# Substitutions in a minibinder against a DUF3601 protein

The target is a DUF3601 domain-containing protein from Sphingobacteriales. Its binding site lies mainly on beta strands and neighbouring loops, where aliphatic and aromatic side chains mix with charged ones.

Target sequence: MDHETPLMHEAKAWIKRKNGTGEIIRIVQEYQPGDKIKCFKLYTAFEDDADYLGRILFDTENYWIYDGEILTVDEQEQLAQFIINHAERV

Starting sequence of the 72-residue minibinder: SREETLRRIGEELYQRLLTFYLENPEASEAENHAEFERIVSEVIEEYPDYEDDIKFLYRRFMAYYERRLARQ

Here is the predicted structure of the unmutated complex.
């Protein structure tokens, strides 16, 4: 089993929330070599009180599913686009 | 906790649904629907207290599936 990948493959994205304010979202890769499904877990940036915001699952053609309850569609799209633009193996 | 259990359910459910769909590109729509429903039923049997949550997660998967079909 692959372990310790999320902490070494982490990025931070700025997104605009529904209320118009900006927020930094911590994106943690949970992806195993050979997987057809790329999983990215999402957290608020405050590690002491970080809230789990769900995860985005990508297929090999960059269609994605948001598995979570908190983020609006617009916030999901911002995160998904950031991931597409900045992730190689993340 | 309930949150931890829901997270595990989502991980299992989407892994099984997506793995089947992506690894079986020649499956018909009928074959896909049958297997998706079989998987969902099995997850509900594992976590009967979470049936409504599982159905919500499944509806989201089906929206993804419809987007993929629209692009074919």
């Amino acid at each position: 089993m692959d372990h310790e990948t999320p902490l070494m493959h982490e990025a931070k994205a700025w997104i605009k929330r529904k209320n118009g304010t900006g927020e930094i979202i911590r994106i943690v890769q949970e992806y195993q070599p050979g997987d057809k499904i790329k999983c990215f877990k999402l957290y608020t940036a405050f590690e002491d009180d970080a809230d789990y915001l769900g995860r985005i699952l990508f297929d090999t053609e960059n269609y994605w599913i948001y598995d979570g309850e908190i983020l609006t569609v617009d916030e999901q799209e911002q995160l998904a686009q950031f991931i597409i633009n900045h992730a190689e193996r993340v | 906790s309930r949150e931890e259990t829901l997270r595990r359910i989502g991980e299992e459910l989407y892994q099984r649904l997506l793995t089947f769909y992506l690894e079986n590109p020649e499956a018909s729509e009928a074959e896909n629907h049958a297997e998706f429903e079989r998987i969902v039923s099995e997850v509900i049997e594992e976590y009967p207290d979470y049936e409504d949550d599982i159905k919500f997660l499944y509806r989201r998967f089906m929206a993804y599936y419809e987007r993929r079909l629209a692009r074919q």

The binder meets the site with its first and third helices. Each candidate makes one substitution in the parent sequence, meaning the best design so far. All structures and outcomes here are computed rather than measured, so real binding may differ.

## E46K

What effect does E46K have on binding to the target?

A strongly favourable one: predicted binding improves greatly, and this candidate becomes the parent sequence. Binder position 46 lies on helix 2, where neither glutamate nor lysine keeps a lasting contact with the target. Elsewhere, the binder's Tyr64 gains packing against target Asp59. Reversing the charge may suit a site with several acidic residues, but the contacts do not explain so large a gain.

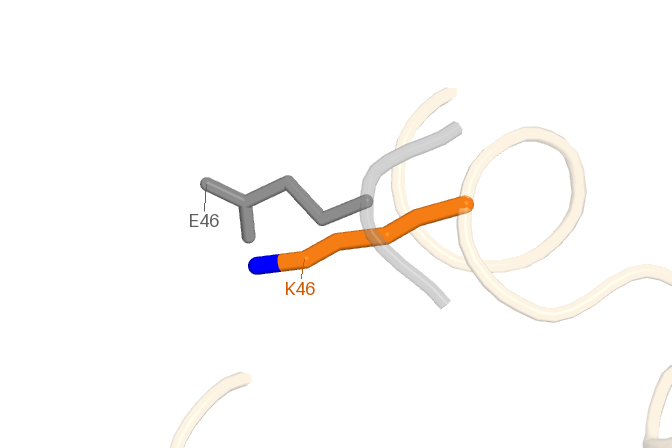
E46K, with the old side chain in gray and the new in orange; target residues, blue in the close-ups, are too distant to be drawn here. The close-ups each come from a single predicted structure, whose polar contacts are dashed; the text counts only contacts that most of the models share.

## E11D

Does E11D leave binding intact?

No, it is predicted to impair binding severely, and Glu11 stays. This helix 1 glutamate rests against target Arg55, which also forms a hydrogen bond with the backbone of the binder's adjacent Gly10. With aspartate, the binder cannot be placed reliably on the target. The charge is unchanged, which suggests that glutamate's extra methylene supplies necessary reach or better support for the helix.

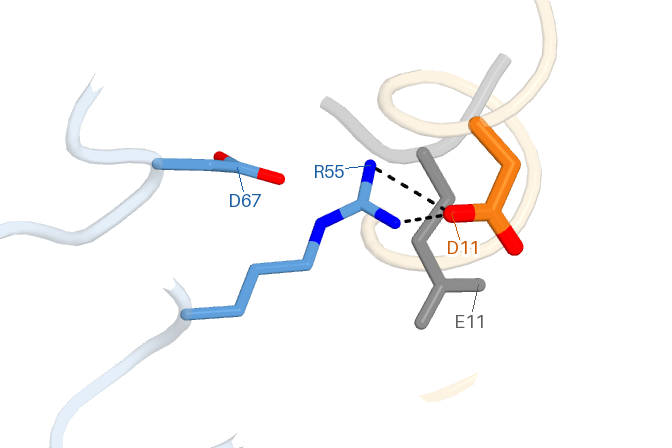
E11D beside target Arg55 and Asp67.

## R67F

How would you characterise the impact of R67F on the bound state?

The modelled bound state is destabilised, so the parent sequence keeps Arg67. From helix 3, this arginine donates a hydrogen bond to the backbone of target Trp64. A phenylalanine side chain has no donor and finds no consistent contact in exchange. The binder also shifts, and its Leu18 loses touch with target Ile65, so the hydrogen bond may help to align the wider interface.

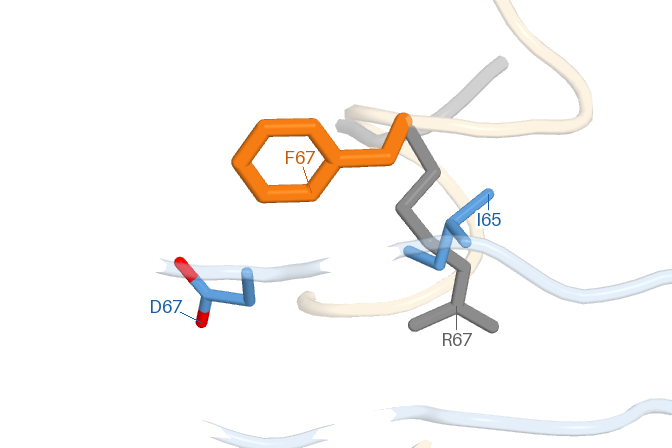
R67F with target Ile65 and Asp67, the parent binder superimposed on the candidate's pose.

## Y64L

Assuming the Y64L candidate were built, would it beat the parent sequence at binding the target?

Probably not; it is predicted to fall far short and is set aside. The binder's Tyr64, on helix 3, lies against target Asp59, Tyr63 and Ile65 and forms a hydrogen bond with that aspartate. Leucine remains hydrophobic but offers neither a flat ring nor a hydroxyl, which may be why no dependable bound arrangement emerges.

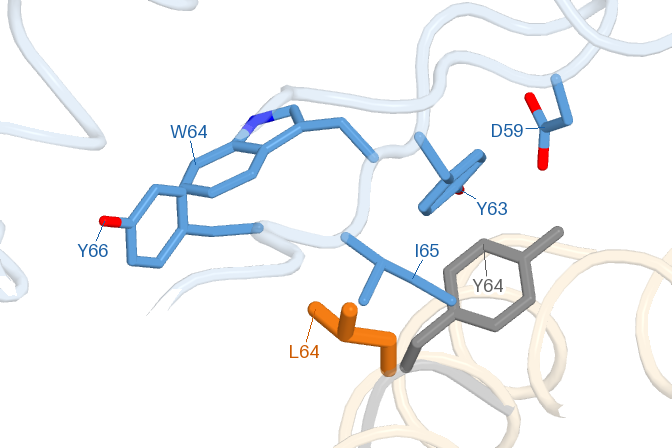
Y64L overlaid on the parent's pose, with target Asp59, Tyr63, Trp64, Ile65 and Tyr66.

## R71N

In what direction, if any, would R71N move binding to the target?

Upward, by prediction, and Asn71 joins the parent sequence. Near the end of helix 3, the binder's Arg71 simply leans on target Tyr63. Asparagine preserves that packing and adds a hydrogen bond to the same tyrosine. The short amide appears better matched to this partner than the long, flexible arginine.

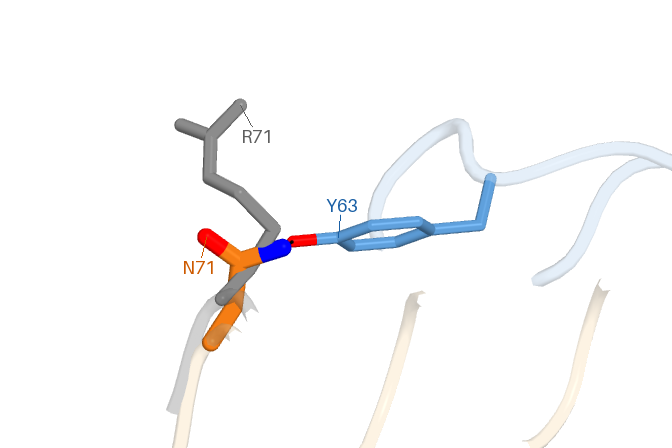
R71N next to target Tyr63.

## Y64V

Would Y64V likely compromise the binder's hold on the target?

Yes, the predicted hold is far weaker, and Tyr64 remains. The tyrosine's hydrogen bond to target Asp59 and its packing across Asp59, Tyr63 and Ile65 give way to an uncertain placement of the whole binder. Valine is small and poorly suited to helices, but helix-friendly leucine also fares badly, so the missing ring and hydroxyl are the likelier common cause.

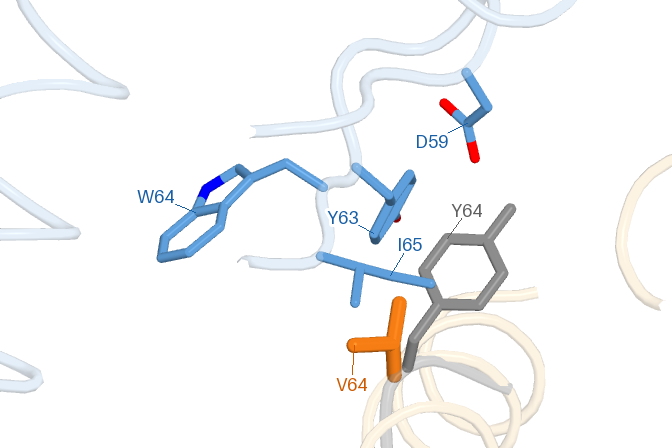
Y64V overlaid on the parent's pose, with target Asp59, Tyr63, Trp64 and Ile65.

## E23D

What does E23D do to binding?

Its effect is neutral: predicted binding is about the same, and the substitution is not carried forward. Glu23 on binder helix 1 only grazes target Lys36, whereas aspartate forms a salt bridge with it. An ion pair at the rim of an interface competes with water and restricts flexible side chains, which could cancel its benefit.

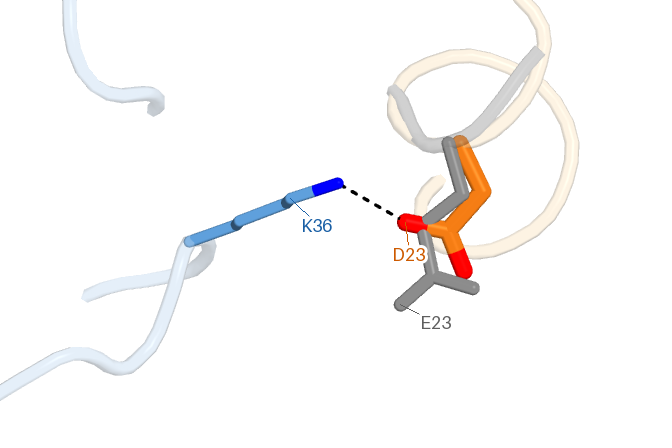
E23D beside target Lys36.

## N32L

Does N32L leave binding intact?

Yes, computed binding is essentially untouched, and the parent sequence retains Asn32. Neither asparagine nor leucine engages the target consistently from this spot on helix 2. The binder's Arg68 picks up some packing against target Asp59, already its salt-bridge partner, with no evident advantage.

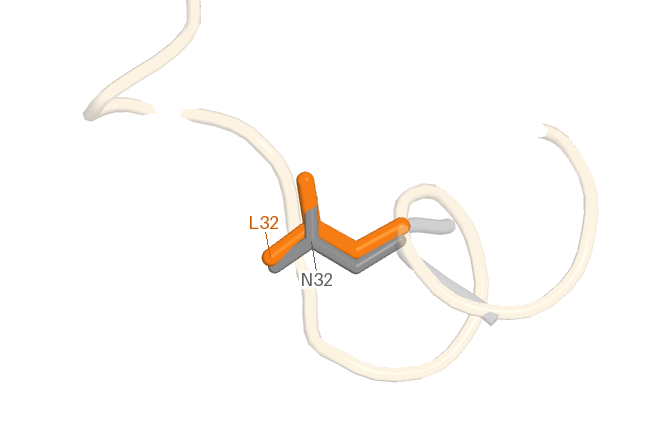
N32L, with no target residue near enough to be drawn.

## L22I

What impact does L22I have on the bound state?

The bound state is predicted to be less stable, so Leu22 stays. On helix 1, this leucine touches target Lys36 and Asp59; isoleucine touches both and reaches Ile37 as well. The contacts therefore do not account for the loss. Isoleucine branches closer to the backbone and may fit the helix or the target surface less comfortably.

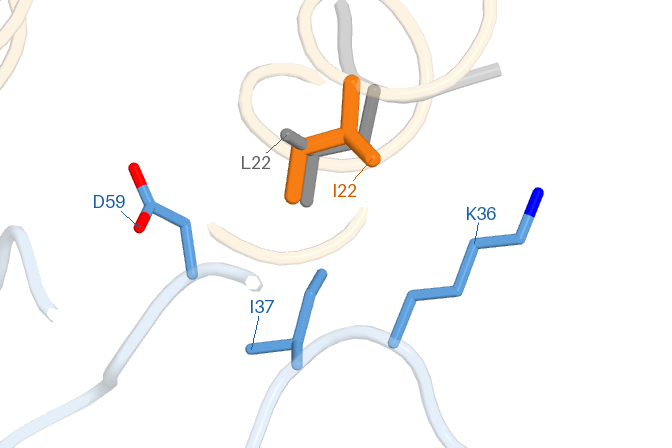
L22I among target Lys36, Ile37 and Asp59.

## R7F

If the R7F candidate were made, would it bind better than the parent sequence?

Probably not; it is expected to lag far behind and is dropped. Arg7 on binder helix 1 lies against target Tyr52, and so does phenylalanine. Contact alone is thus not the explanation. Arginine may contribute a cation–pi attraction to the tyrosine ring, or a useful positive charge more generally, and phenylalanine supplies neither.

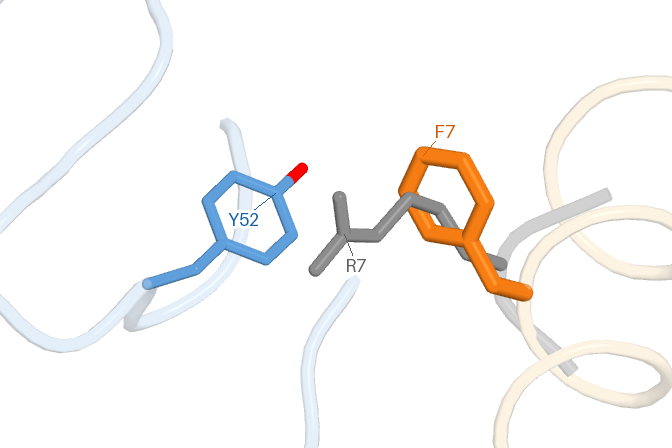
R7F against target Tyr52.

## R60I

Which way, if at all, would R60I move binding?

Sharply downward in the prediction, so Arg60 is kept. This helix 3 arginine stretches along target Ile65 and Tyr66 and donates hydrogen bonds to the backbone of Tyr66 and Gly68. With isoleucine, no convincing complex is found. A hydrophobic side chain might replace some of the packing, but it cannot make the backbone bonds that seem to anchor the helix.

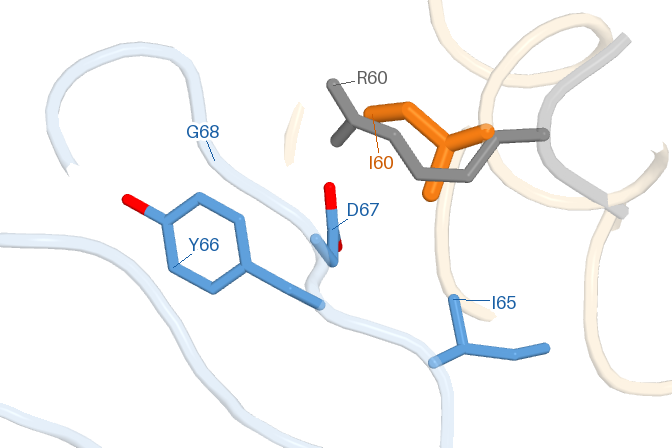
R60I with target Ile65, Tyr66, Asp67 and Gly68.

## L18K

Is L18K likely to compromise the binder's grip on the target?

Yes, the modelled grip suffers badly, and Leu18 is retained. From helix 1, this leucine nestles into a hydrophobic patch formed by target Ile37, Leu57 and Ile65. The lysine candidate has no well-defined position on the target, plausibly because burying its charge among nonpolar side chains means shedding water with little in return.

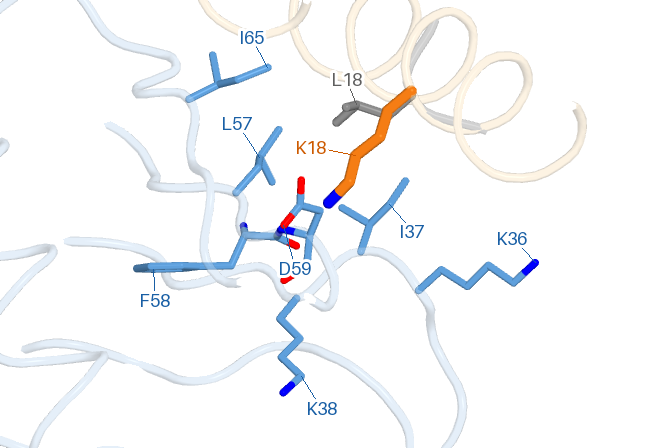
L18K overlaid on the parent's pose, with target residues including Ile37, Leu57 and Ile65.

## R7L

How does R7L affect binding to the target?

Very unfavourably: predicted binding suffers greatly, and the parent sequence is unchanged. Leucine fails to maintain the contact that binder Arg7 makes with target Tyr52. One helical turn along, the binder's Glu11 also comes away from target Arg55. Shorter and uncharged, leucine seems to leave this end of helix 1 poorly secured.

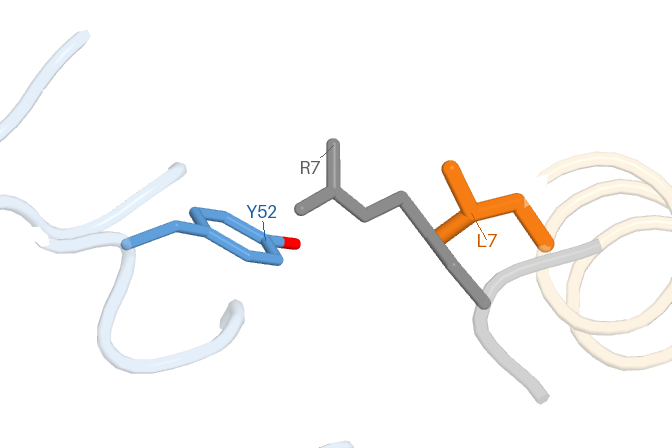
R7L shown with target Tyr52.

## R7Y

Does binding remain intact with R7Y?

No, predicted binding is impaired, and Arg7 again stays. Like arginine, the new tyrosine sits against target Tyr52, but the binder's Arg60 loses its packing against target Tyr66. The setback is smaller than with phenylalanine or leucine, perhaps because the hydroxyl restores some polarity. All three replacements remove the positive charge, consistent with a preference for a long, cationic side chain here.

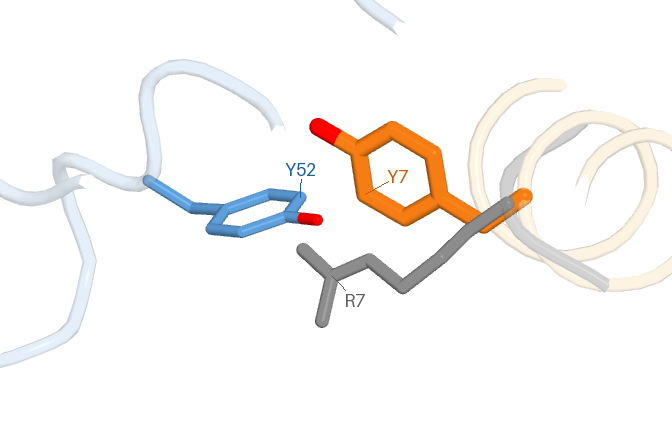
R7Y beside target Tyr52.

## L57K

How would you describe the impact of L57K on the bound state?

The computed bound state is stabilised, and Lys57 enters the parent sequence. The binder's Leu57, on helix 3, only brushes target Asp67, while lysine forms salt bridges with both Asp67 and Glu69. Giving this acidic pair a positive partner probably explains the gain. The binder's Leu6 also settles against target Glu69, and its Arg7 comes near target Lys41, a pairing of like charges that appears to be tolerated.

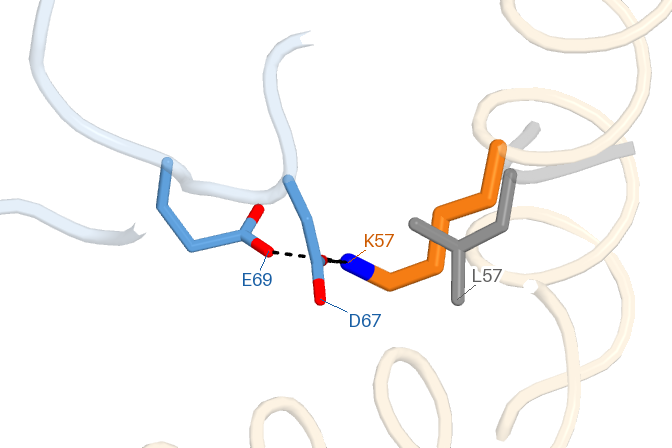
L57K with target Asp67 and Glu69.

## R60N

Would the R60N candidate, once built, outdo the parent sequence at binding?

Probably not; its predicted binding is far poorer, so Arg60 remains. Asparagine only skims target Ile65 and Tyr66 and lacks arginine's hydrogen bonds to the backbone of Tyr66 and Gly68. The losses spread: binder Leu6 and Lys57 lose their packing and salt bridge, respectively, with target Glu69, and binder Leu22 parts from target Lys36. Together with R60I, this suggests that the position needs reach, charge and hydrogen-bond donors in combination.

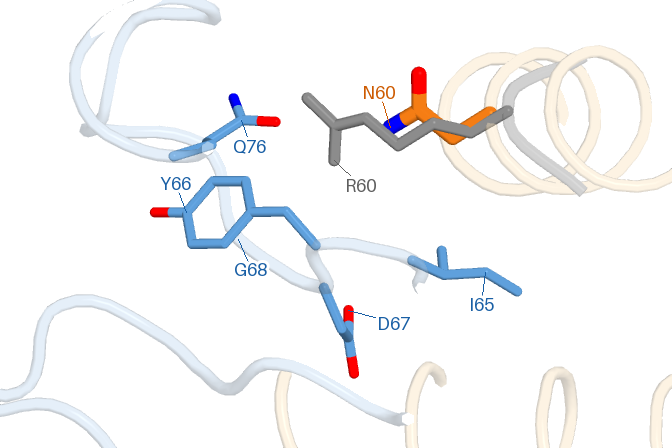
R60N with target Ile65, Tyr66, Asp67, Gly68 and Gln76.

## I54V

In which direction, if either, would I54V shift binding?

Neither; predicted binding stays about level, and Ile54 is kept. Although it lies on helix 3, this binder position makes no persistent target contact with either side chain. Removing one methylene there apparently matters little to the interface.

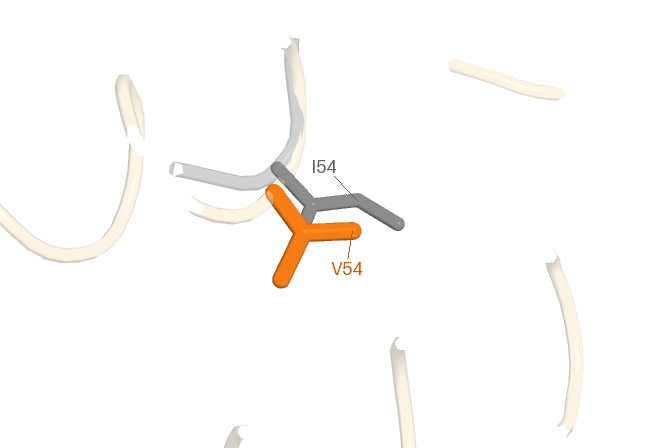
I54V, with no target residue close enough to appear.

## R68N

Would R68N be likely to loosen the binder's hold?

Yes, the hold is expected to weaken drastically, and Arg68 stays. This helix 3 arginine forms salt bridges with target Asp59 and Glu61 while resting on Tyr63. With asparagine, the binder's placement becomes unreliable. The short, neutral amide that suits binder position 71 presumably lacks the charge and length to serve this acidic pair.

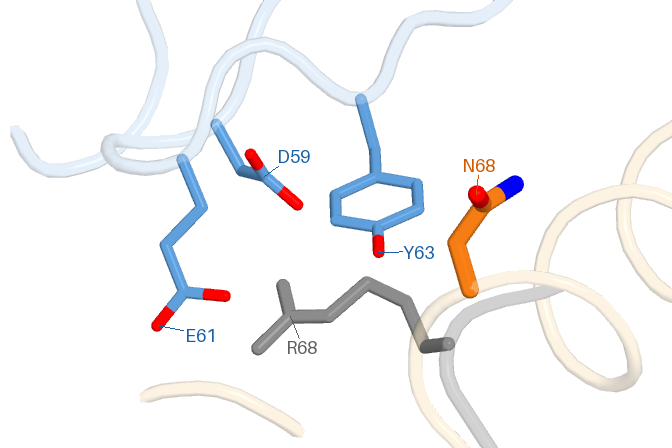
R68N overlaid on the parent's pose, with target Asp59, Glu61 and Tyr63.

## E46K/L57K/R71N

Which candidate comes out best overall?

The one carrying E46K/L57K/R71N, which is predicted to bind far better than the starting design and has a confidently modelled interface.

Its sequence: SREETLRRIGEELYQRLLTFYLENPEASEAENHAEFERIVSEVIEKYPDYEDDIKFKYRRFMAYYERRLANQ

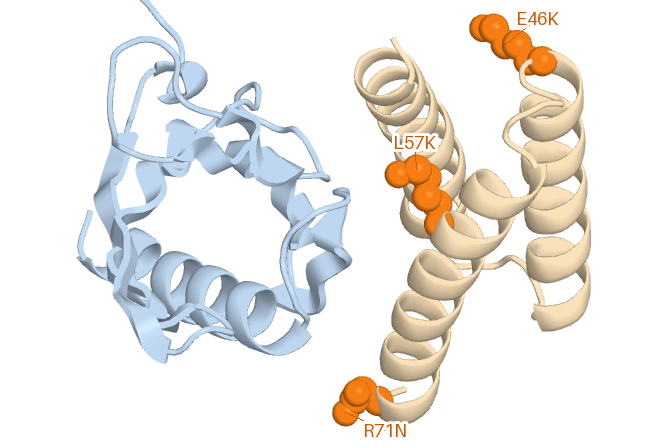
The whole complex, with the target in pale blue, the binder in pale orange and the E46K/L57K/R71N side chains as orange spheres.

What does this target want from a binder?

On helix 1, the predictions favour a nonpolar centre, with binder Leu18 covering target Ile37, Leu57 and Ile65, helped by Tyr14, which is not varied here. Around it, they prefer leucine to isoleucine at binder position 22, glutamate to aspartate at 11 against target Arg55, and arginine at 7 against target Tyr52.

On helix 3, they favour long, positive side chains facing the acidic pairs: binder Lys57 for target Asp67 and Glu69, and binder Arg68 for target Asp59 and Glu61. The binder's Arg60 and Arg67 supply hydrogen bonds to the target backbone. Its Tyr64 combines aromatic packing with a hydrogen bond to target Asp59, and its Asn71 offers a small polar partner to target Tyr63. Away from the interface, lysine is strongly preferred to glutamate at binder position 46.

The predictions argue against putting a charge into the hydrophobic patch, trading binder Tyr64 for an aliphatic residue, shortening Glu11, or replacing the arginines at 7, 60, 67 and 68 with neutral side chains. An added contact at the rim, as at binder positions 22 and 23, is not enough by itself to improve predicted binding.